How does a small protein hold on to a surface made largely of β-strands, where greasy side chains lie among charged ones? It has to cover the hydrocarbon while leaving the polar groups a partner or a route to water. That was the problem posed by this site on CheW, a chemotaxis protein from Gammaproteobacteria. Nothing here was measured: the structures were predicted, and every outcome was inferred from them.

The target sequence: MSEETKTKMKLLKFSLAGDYYLLAIDVISEILRYQPVTKVPTIPEVVHGVLNLRGKYIPVIDLAKRLVIDKDIEITEKTCIVVTECHSEDDNVTVGLIIDEVSDFLEIEHESVAPPPKFGHSIAAELIEGMTRIDGDDYLILNVDKLLDLQQLIELLESLKDDEEAQASA

The starting minibinder, 74 residues long: QPPDYKRLFKARDEKGKIKMLFFIDGDIVTIYDENFEKIDKTKMKFENPHIVRVEYGGKVYYLDLDTYEIIEEQ

Here is the predicted structure of the unmutated complex.
């Protein structure tokens, strides 16, 4: 019902590996300064590690790697983790996305959003919610719900909870 | 050492629509209105180690750095 009343989109503009991207503010719960994460063996390659945020484990995603950007990101004092909610059918998972820097917050007309561009055989195209032009430049709006296999992340998080309970019992 | 915070605060009206944003970056608070236009930029002022006090438009906002909650003064 609330979808019909939205004429505007509110977005985070951020930098990643030398380019700018957009993400809907409504999926963002927090933005954190980058902090070291716990590496976990046998996790998906694009998962940088896990972060304990107020007692809950959050998988932290190497977003540049997920988008198949041919450039490694560098952790600096500007590096952030954007905490988002990812949804698929009956599942949801909170994930952190590594970005290089928060650039700005802005609003656009929903009608200015064009369909995802056609990229040859780029896997990144499925991760794009749409595109929009701002001040003469085109920007991609990312679809957080498509970033990862949520079932795989849920299994990872459950295994971490099981290990924690086993250590506490020992 | 100066604080180096990155914190997003979303102030919502009674219908759940965002009426203001506060973004803390380092020791600076940037304030955005309901159209996400930047309307102020001010140096961070602590009420206590956990709470940042921001004054704008005759109102006072308390930003809880731990919970990300906003308390508006009446």
């Amino acid at each position: 019902m609330s979808e019909e009343t939205k004429t505007k989109m509110k977005l985070l503009k951020f930098s990643l590996a030398g380019d700018y991207y957009l993400l809907a503010i409504d999926v963002i719960s927090e933005i954190l300064r980058y902090q070291p994460v716990t590496k976990v063996p046998t996790i998906p390659e694009v998962v940088h590690g896990v972060l304990n945020l107020r007692g809950k484990y959050i998988p932290v995603i190497d977003l540049a790697k997920r988008l198949v950007i041919d450039k490694d990101i560098e952790i600096t004092e500007k590096t952030c983790i954007v905490v988002t909610e990812c949804h698929s059918e009956d599942d949801n998972v909170t994930v952190g996305l590594i970005i290089d820097e928060v650039s700005d917050f802005l609003e656009i007309e929903h009608e200015s959003v064009a369909p995802p561009p056609k990229f040859g055989h780029s896997i990144a195209a499925e991760l794009i919610e749409g595109m929009t032009r701002i001040d003469g430049d085109d920007y991609l709006i990312l679809n957080v719900d498509k970033l990862l296999d949520l079932q795989q992340l849920i299994e990872l998080l459950e295994s971490l909870k099981d290990d924690e309970e086993a250590q506490a019992s020992a | 050492q100066p604080p180096d915070y990155k914190r997003l605060f979303k102030a919502r009206d009674e219908k759940g629509k965002i009426k203001m944003l506060f973004f803390i970056d380092g020791d600076i608070v940037t304030i955005y209105d309901e159209n996400f236009e930047k309307i102020d930029k001010t140096k961070m002022k602590f009420e206590n180690p956990h709470i940042v006090r921001v004054e704008y438009g005759g109102k006072v906002y308390y930003l809880d750095l731990d919970t990300y909650e906003i308390i508006e003064e009446q």

Each variant was built on the template, meaning the best design so far, and compared with it.

We begin with the binder's Leu21→Lys, Tyr32→Met and Phe36→Leu. All the old residues lay against target Phe105; Tyr32 also hydrogen-bonded to target Asp104, and Phe36 reached target Lys10, Ile25 and Leu106. The variant ranked far worse, with no dependable pose. Stripping away aromatic rings while adding a charge probably spoiled the hydrophobic cover, though no single mutation could be blamed.

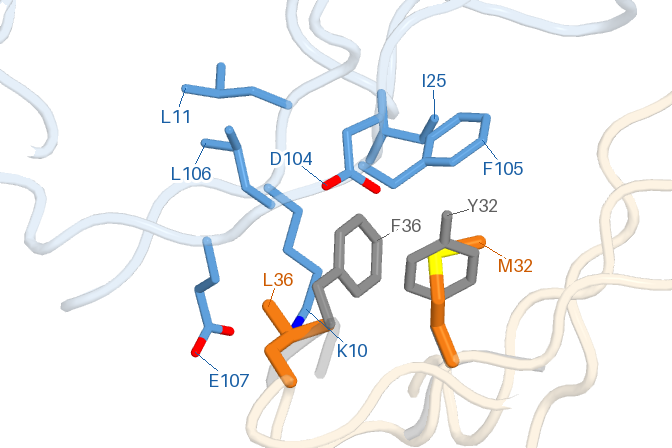
Phe36→Leu and Tyr32→Met laid onto the template's pose near target Asp104 and Phe105, with old side chains gray, new ones orange and target residues blue. Throughout, dashed lines are the polar contacts of just the one model drawn; a bond that most other predictions lack is treated as absent in the text.

Lys38→Glu changed a binder loop residue that only grazed target Asp104. Predicted binding was sharply reduced, and the binder could not be placed reliably. A carboxylate facing another carboxylate may have been repelled, even from the rim of the interface.

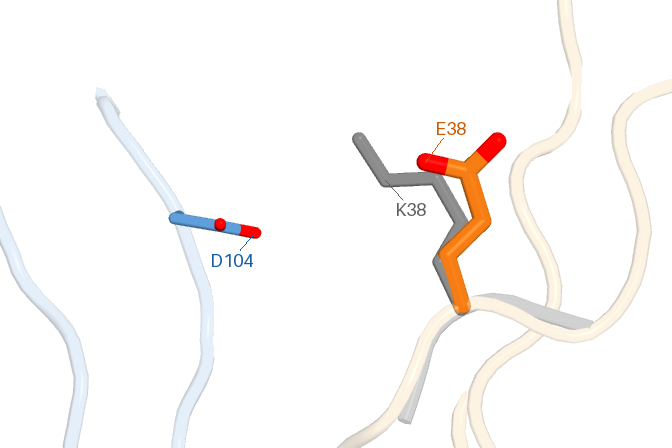
Lys38→Glu near target Asp104, overlaid on the template's pose.

Tyr32→Ser shortened the residue on the binder's third strand that met target Asp104 and Phe105. The modelled interaction got much weaker, and the pose became uncertain. Serine kept a hydroxyl, but presumably had neither the reach nor the surface of tyrosine.

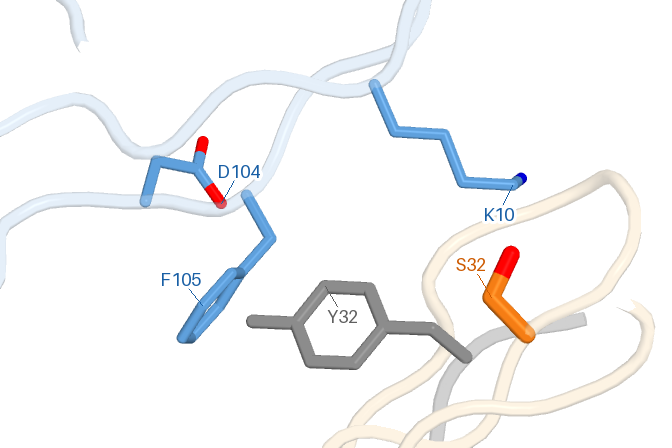
Tyr32→Ser beside target Lys10, Asp104 and Phe105.

Tyr32→Phe kept the ring that rested on target Phe105 and removed the hydroxyl bonded to Asp104. This variant underperformed badly in silico, yielding no trustworthy complex. Taken with serine, it suggested that the position needed ring and hydroxyl together.

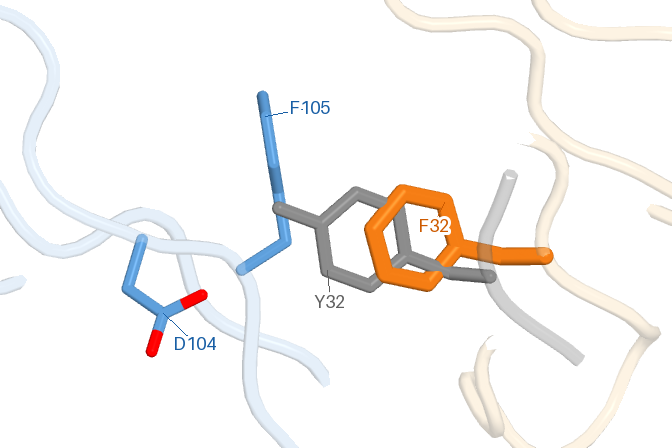
Tyr32→Phe with target Asp104 and Phe105.

Next came Leu21→Phe, Phe23→His and Glu34→Val in the binder. Leu21 had touched target Phe105, Phe23 had nestled against target Ile31, Val102 and Phe105, and Glu34 had made a backbone hydrogen bond to target Lys10. The predicted effect was strongly negative, with no settled docking. Polar histidine seemed ill suited to that greasy patch, but either companion could have contributed.

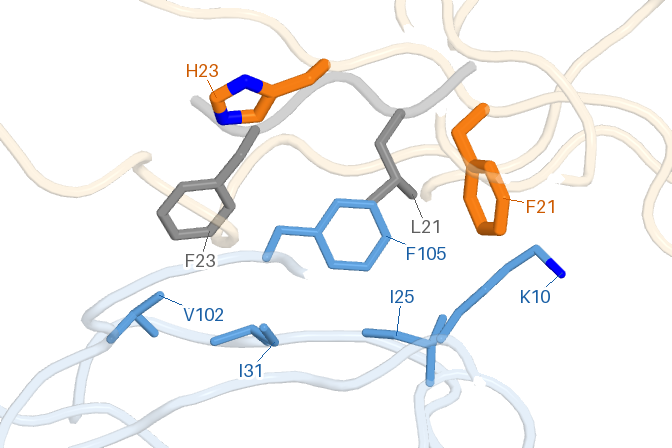
Phe23→His and Leu21→Phe among target Ile25, Ile31, Val102 and Phe105.

Phe36→Trp enlarged the binder loop residue lying against target Lys10, Ile25, Phe105 and Leu106. It ranked far below the template, and its placement was unreliable. The rigid indole may have been too bulky for the space.

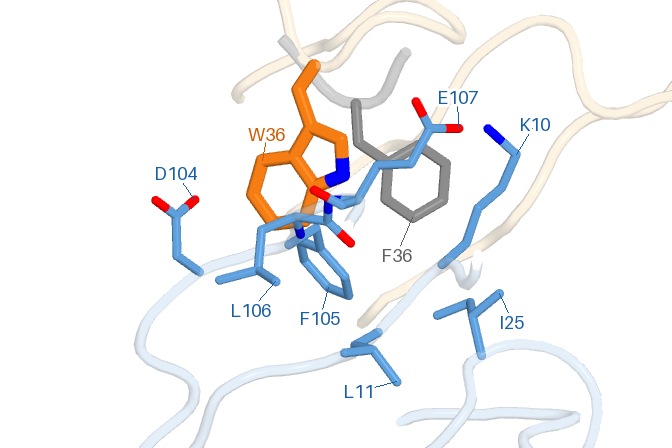
Phe36→Trp set onto the template's pose near target Lys10, Ile25, Phe105 and Leu106.

Phe36→Ile offered those same target residues a smaller, branched hydrocarbon. Predicted binding was reduced, less drastically than with tryptophan, and again the pose was in doubt. Hydrophobicity alone apparently did not suffice; a short chain branching near the backbone might have lacked the reach.

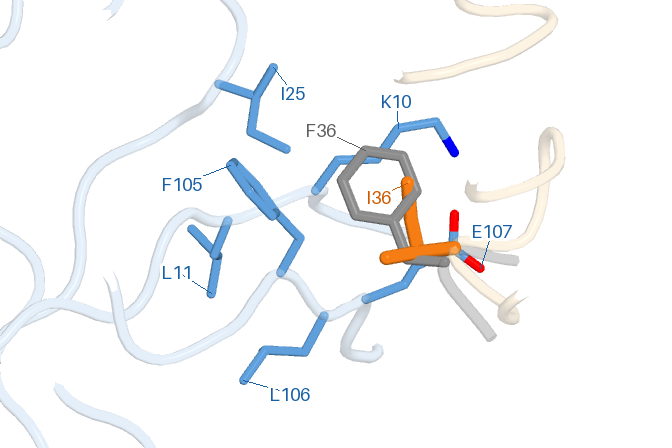
Phe36→Ile near target Lys10, Ile25, Phe105 and Leu106.

On the binder's first strand, Leu8→Asn replaced a side chain in contact with target Ile31 and Phe105. The modelled interaction weakened greatly, leaving no credible arrangement. Burying an amide there would likely have cost its bonds to water with little in return.

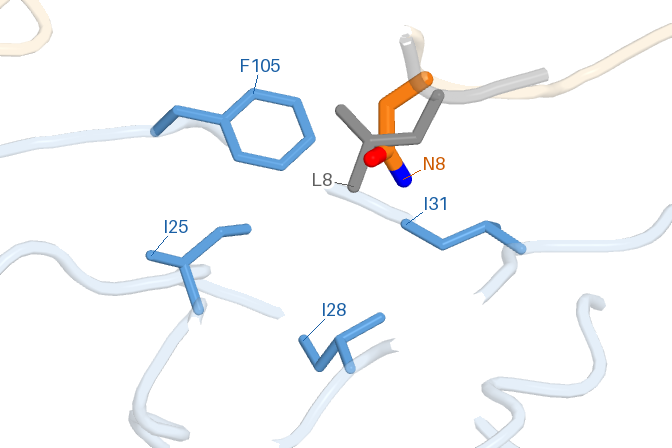
Leu8→Asn superimposed on the template's pose near target Ile31 and Phe105.

Lys10→Arg altered the binder lysine that hydrogen-bonded to the backbone of target Ile25 and Ile28. Although the charge was conserved, the variant ranked far worse and found no convincing pose. A compact ammonium group may have fitted between those carbonyls where a broad, flat guanidinium could not.

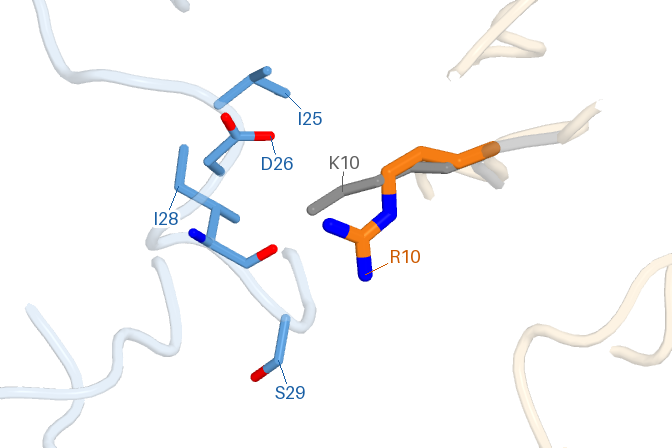
Lys10→Arg laid onto the template's pose beside target Ile25, Asp26, Ile28 and Ser29.

Glu34→Met changed a binder loop residue whose backbone bonded to target Lys10. The predicted effect was heavily negative, and the geometry was left unresolved. That bond did not explain the result, since methionine has the same backbone; perhaps the negative charge near the lysine mattered.

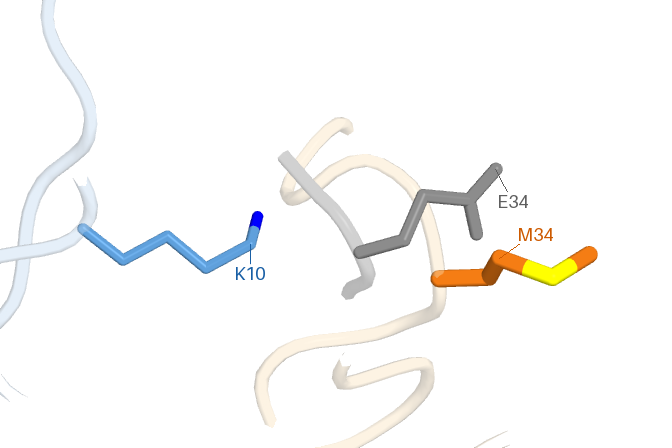
Glu34→Met near target Lys10, shown on the template's pose.

The binder then received Leu21→Pro, Phe23→Lys and Asp66→Asn. Leu21 and Phe23 had helped cover target Phe105, while Asp66 had just brushed target Arg54. The combination underperformed by a wide margin in silico, without a reliable pose. Proline disrupts strands and lysine resists burial, so either was a plausible cause, though neither was isolated.

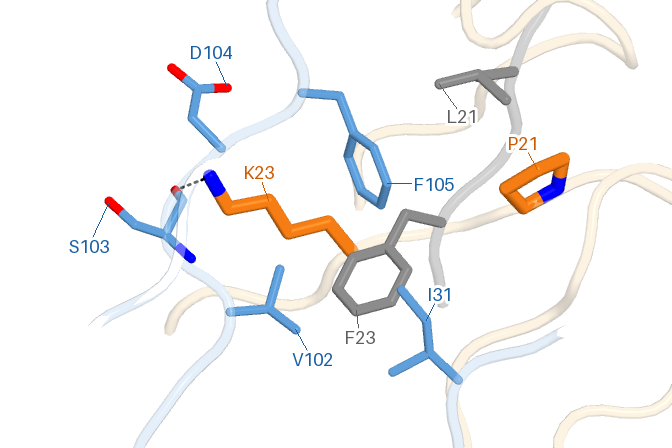
Phe23→Lys and Leu21→Pro near target Ile31, Val102 and Phe105.

Phe36→Met put an unbranched chain where the binder's ring had met target Lys10, Ile25, Phe105 and Leu106. Predicted binding was improved, and this variant became the template. Methionine gave up Ile25, kept the other contacts and reached target Glu107. Its length and flexibility probably let it follow a surface that bulky tryptophan and branched isoleucine had fitted poorly.

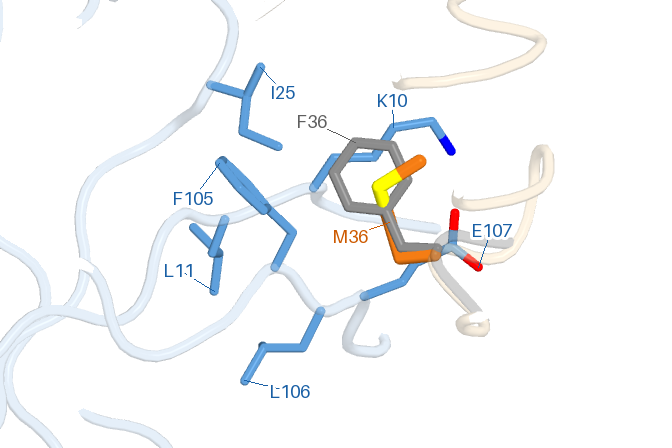
Phe36→Met among target Lys10, Phe105, Leu106 and Glu107.

Tyr68→Asn, on the binder's seventh strand, replaced a ring that leaned on target Glu30. The modelled interaction got much stronger, and the mutation was carried forward. Asparagine still touched Glu30 and added a hydrogen bond to the backbone of target Ser29. Elsewhere, binder Asp66 gained a backbone hydrogen bond to target Arg54, while binder Asp4 lost one to target Arg33. A small amide seemed to suit this polar edge, perhaps letting the binder settle closer there.

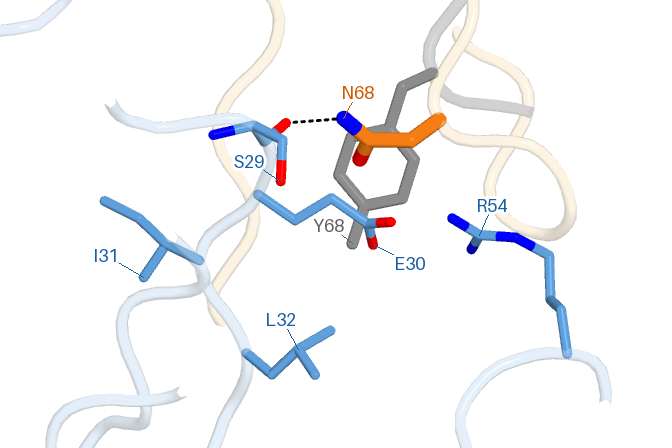
Tyr68→Asn beside target Ser29, Glu30 and Arg54.

Leu21→Phe, Asn35→His and Thr67→Glu were then combined in the binder. Leu21 had rested on target Phe105, whereas Asn35 and Thr67 had only skimmed target Glu107 and Arg54, respectively. This variant ranked worse. His35 hydrogen-bonded to Glu107 and Glu67 stayed marginal, but Phe21 moved off Phe105 toward target Lys10 and Ile25. The binder also lost its Tyr32 bond to Asp104, its Ile18 contact with Lys10 and its Arg12 salt bridge to target Asp26. The larger ring may have displaced its neighbours, though it was not tested alone.

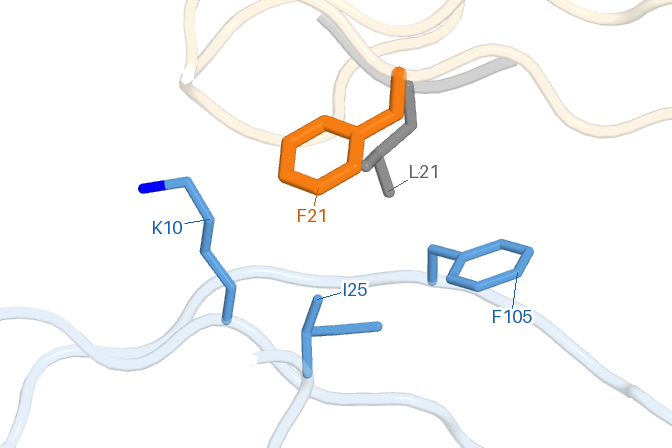
Leu21→Phe with target Lys10, Ile25 and Phe105.

Tyr32→Arg placed a positive charge where the binder's tyrosine had engaged target Asp104 and Phe105. Predicted binding was greatly reduced. Yet arginine formed a salt bridge with Asp104, lay against Phe105 and hydrogen-bonded to its backbone. Meanwhile, binder Lys38 lost the salt bridge it had made to Asp104 in the template. Arginine may simply have taken over that partner while sacrificing the ring-and-hydroxyl fit that every replacement here lacked.

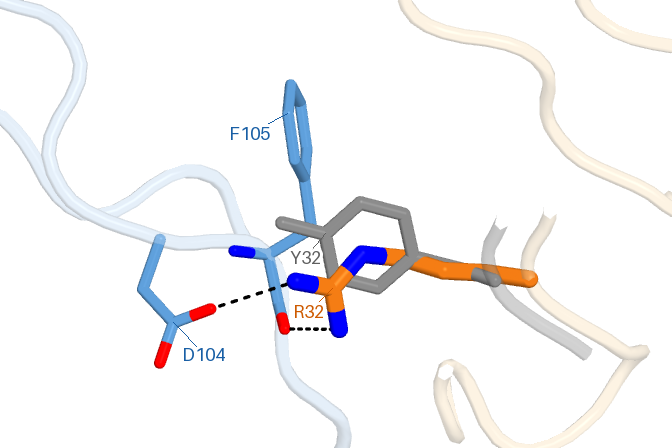
Tyr32→Arg against target Asp104 and Phe105.

Another variant joined Asp4→Asn, Lys6→Ala and Asn35→His. In the binder, Asp4 had formed a salt bridge with target Arg33, Lys6 had lain along target Arg33, Lys78 and Cys80, and Asn35 had hardly reached target Glu107. The set outperformed the template in silico and replaced it. Asn4 hydrogen-bonded to Arg33 through both backbone and side chain, and to the backbone of target Glu77. Ala6 tucked against target Leu32 and Arg33, and His35 bonded to Glu107. Arg33 also gained a backbone hydrogen bond from binder Tyr5 and a salt bridge with binder Asp25, although the Arg12 bridge to target Asp26 was lost. Removing a lysine from positively charged surroundings may have eased the approach, but the credit belonged to the set.

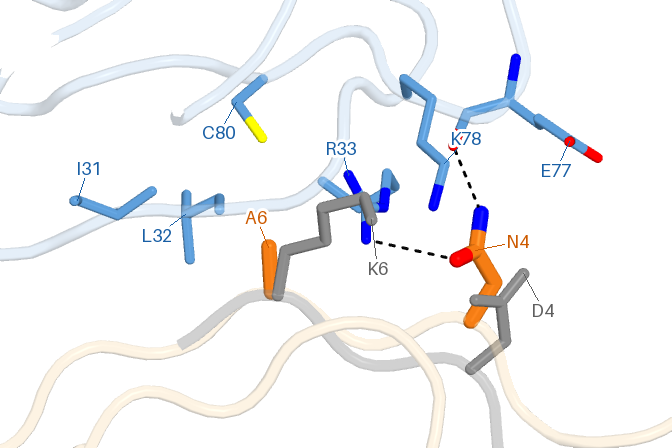
Lys6→Ala and Asp4→Asn near target Leu32, Arg33, Glu77 and Lys78.

Thr67→Glu, made alone, changed a binder loop residue at the fringe of target Arg54. Predicted binding was essentially unchanged, and the template was kept. Glutamate remained just as peripheral, so the opposite charges apparently gained little from each other. This also made it a less likely culprit in the earlier combination with Leu21→Phe.

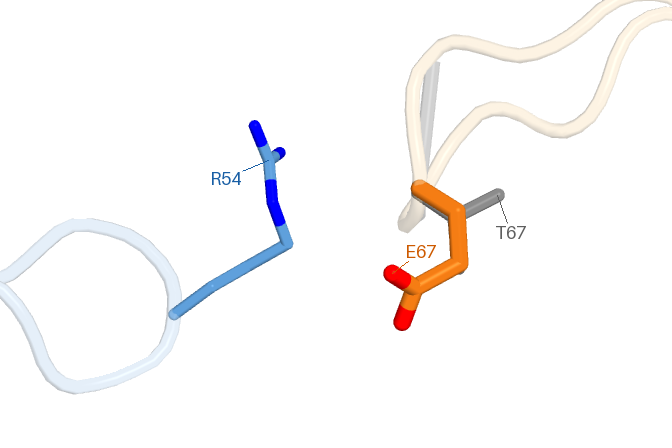
Thr67→Glu near target Arg54.

The best design therefore carried Phe36→Met, Tyr68→Asn, Asp4→Asn, Lys6→Ala and Asn35→His. It ranked far better than the start, and its interface was predicted with confidence.

Its sequence: QPPNYARLFKARDEKGKIKMLFFIDGDIVTIYDEHMEKIDKTKMKFENPHIVRVEYGGKVYYLDLDTNEIIEEQ

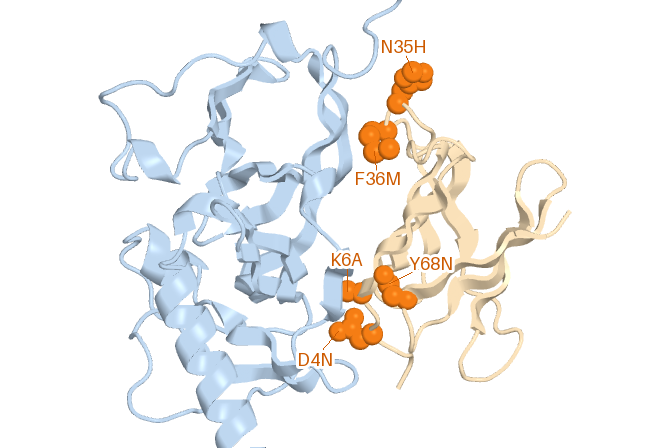
The final complex, with the target pale blue, the binder pale orange and the side chains that differ from the start as orange spheres.

So what did this target want? The predictions favored hydrophobic cover over target Phe105 and its neighbours Ile25, Ile31 and Val102, supplied by binder Leu8, Leu21 and Phe23, though the latter two were only changed in combinations. At binder position 36 they favored long, flexible methionine. Around that core, they preferred Tyr32 spanning target Asp104 and Phe105, Lys38 beside Asp104, Lys10 against the target backbone at Ile25 and Ile28, and Glu34 near the target's own Lys10. At the edges, they favored a small amide at binder position 68 facing target Ser29 and, as a group, Asn4 and Ala6 by target Arg33 with His35 by target Glu107.

The predictions argued against polar groups in the greasy core, extra bulk or β-branching at position 36, and an acid facing target Asp104. They also cautioned against assuming that arginine could stand in for lysine, or that a new salt bridge would repay the loss of a well-fitted tyrosine.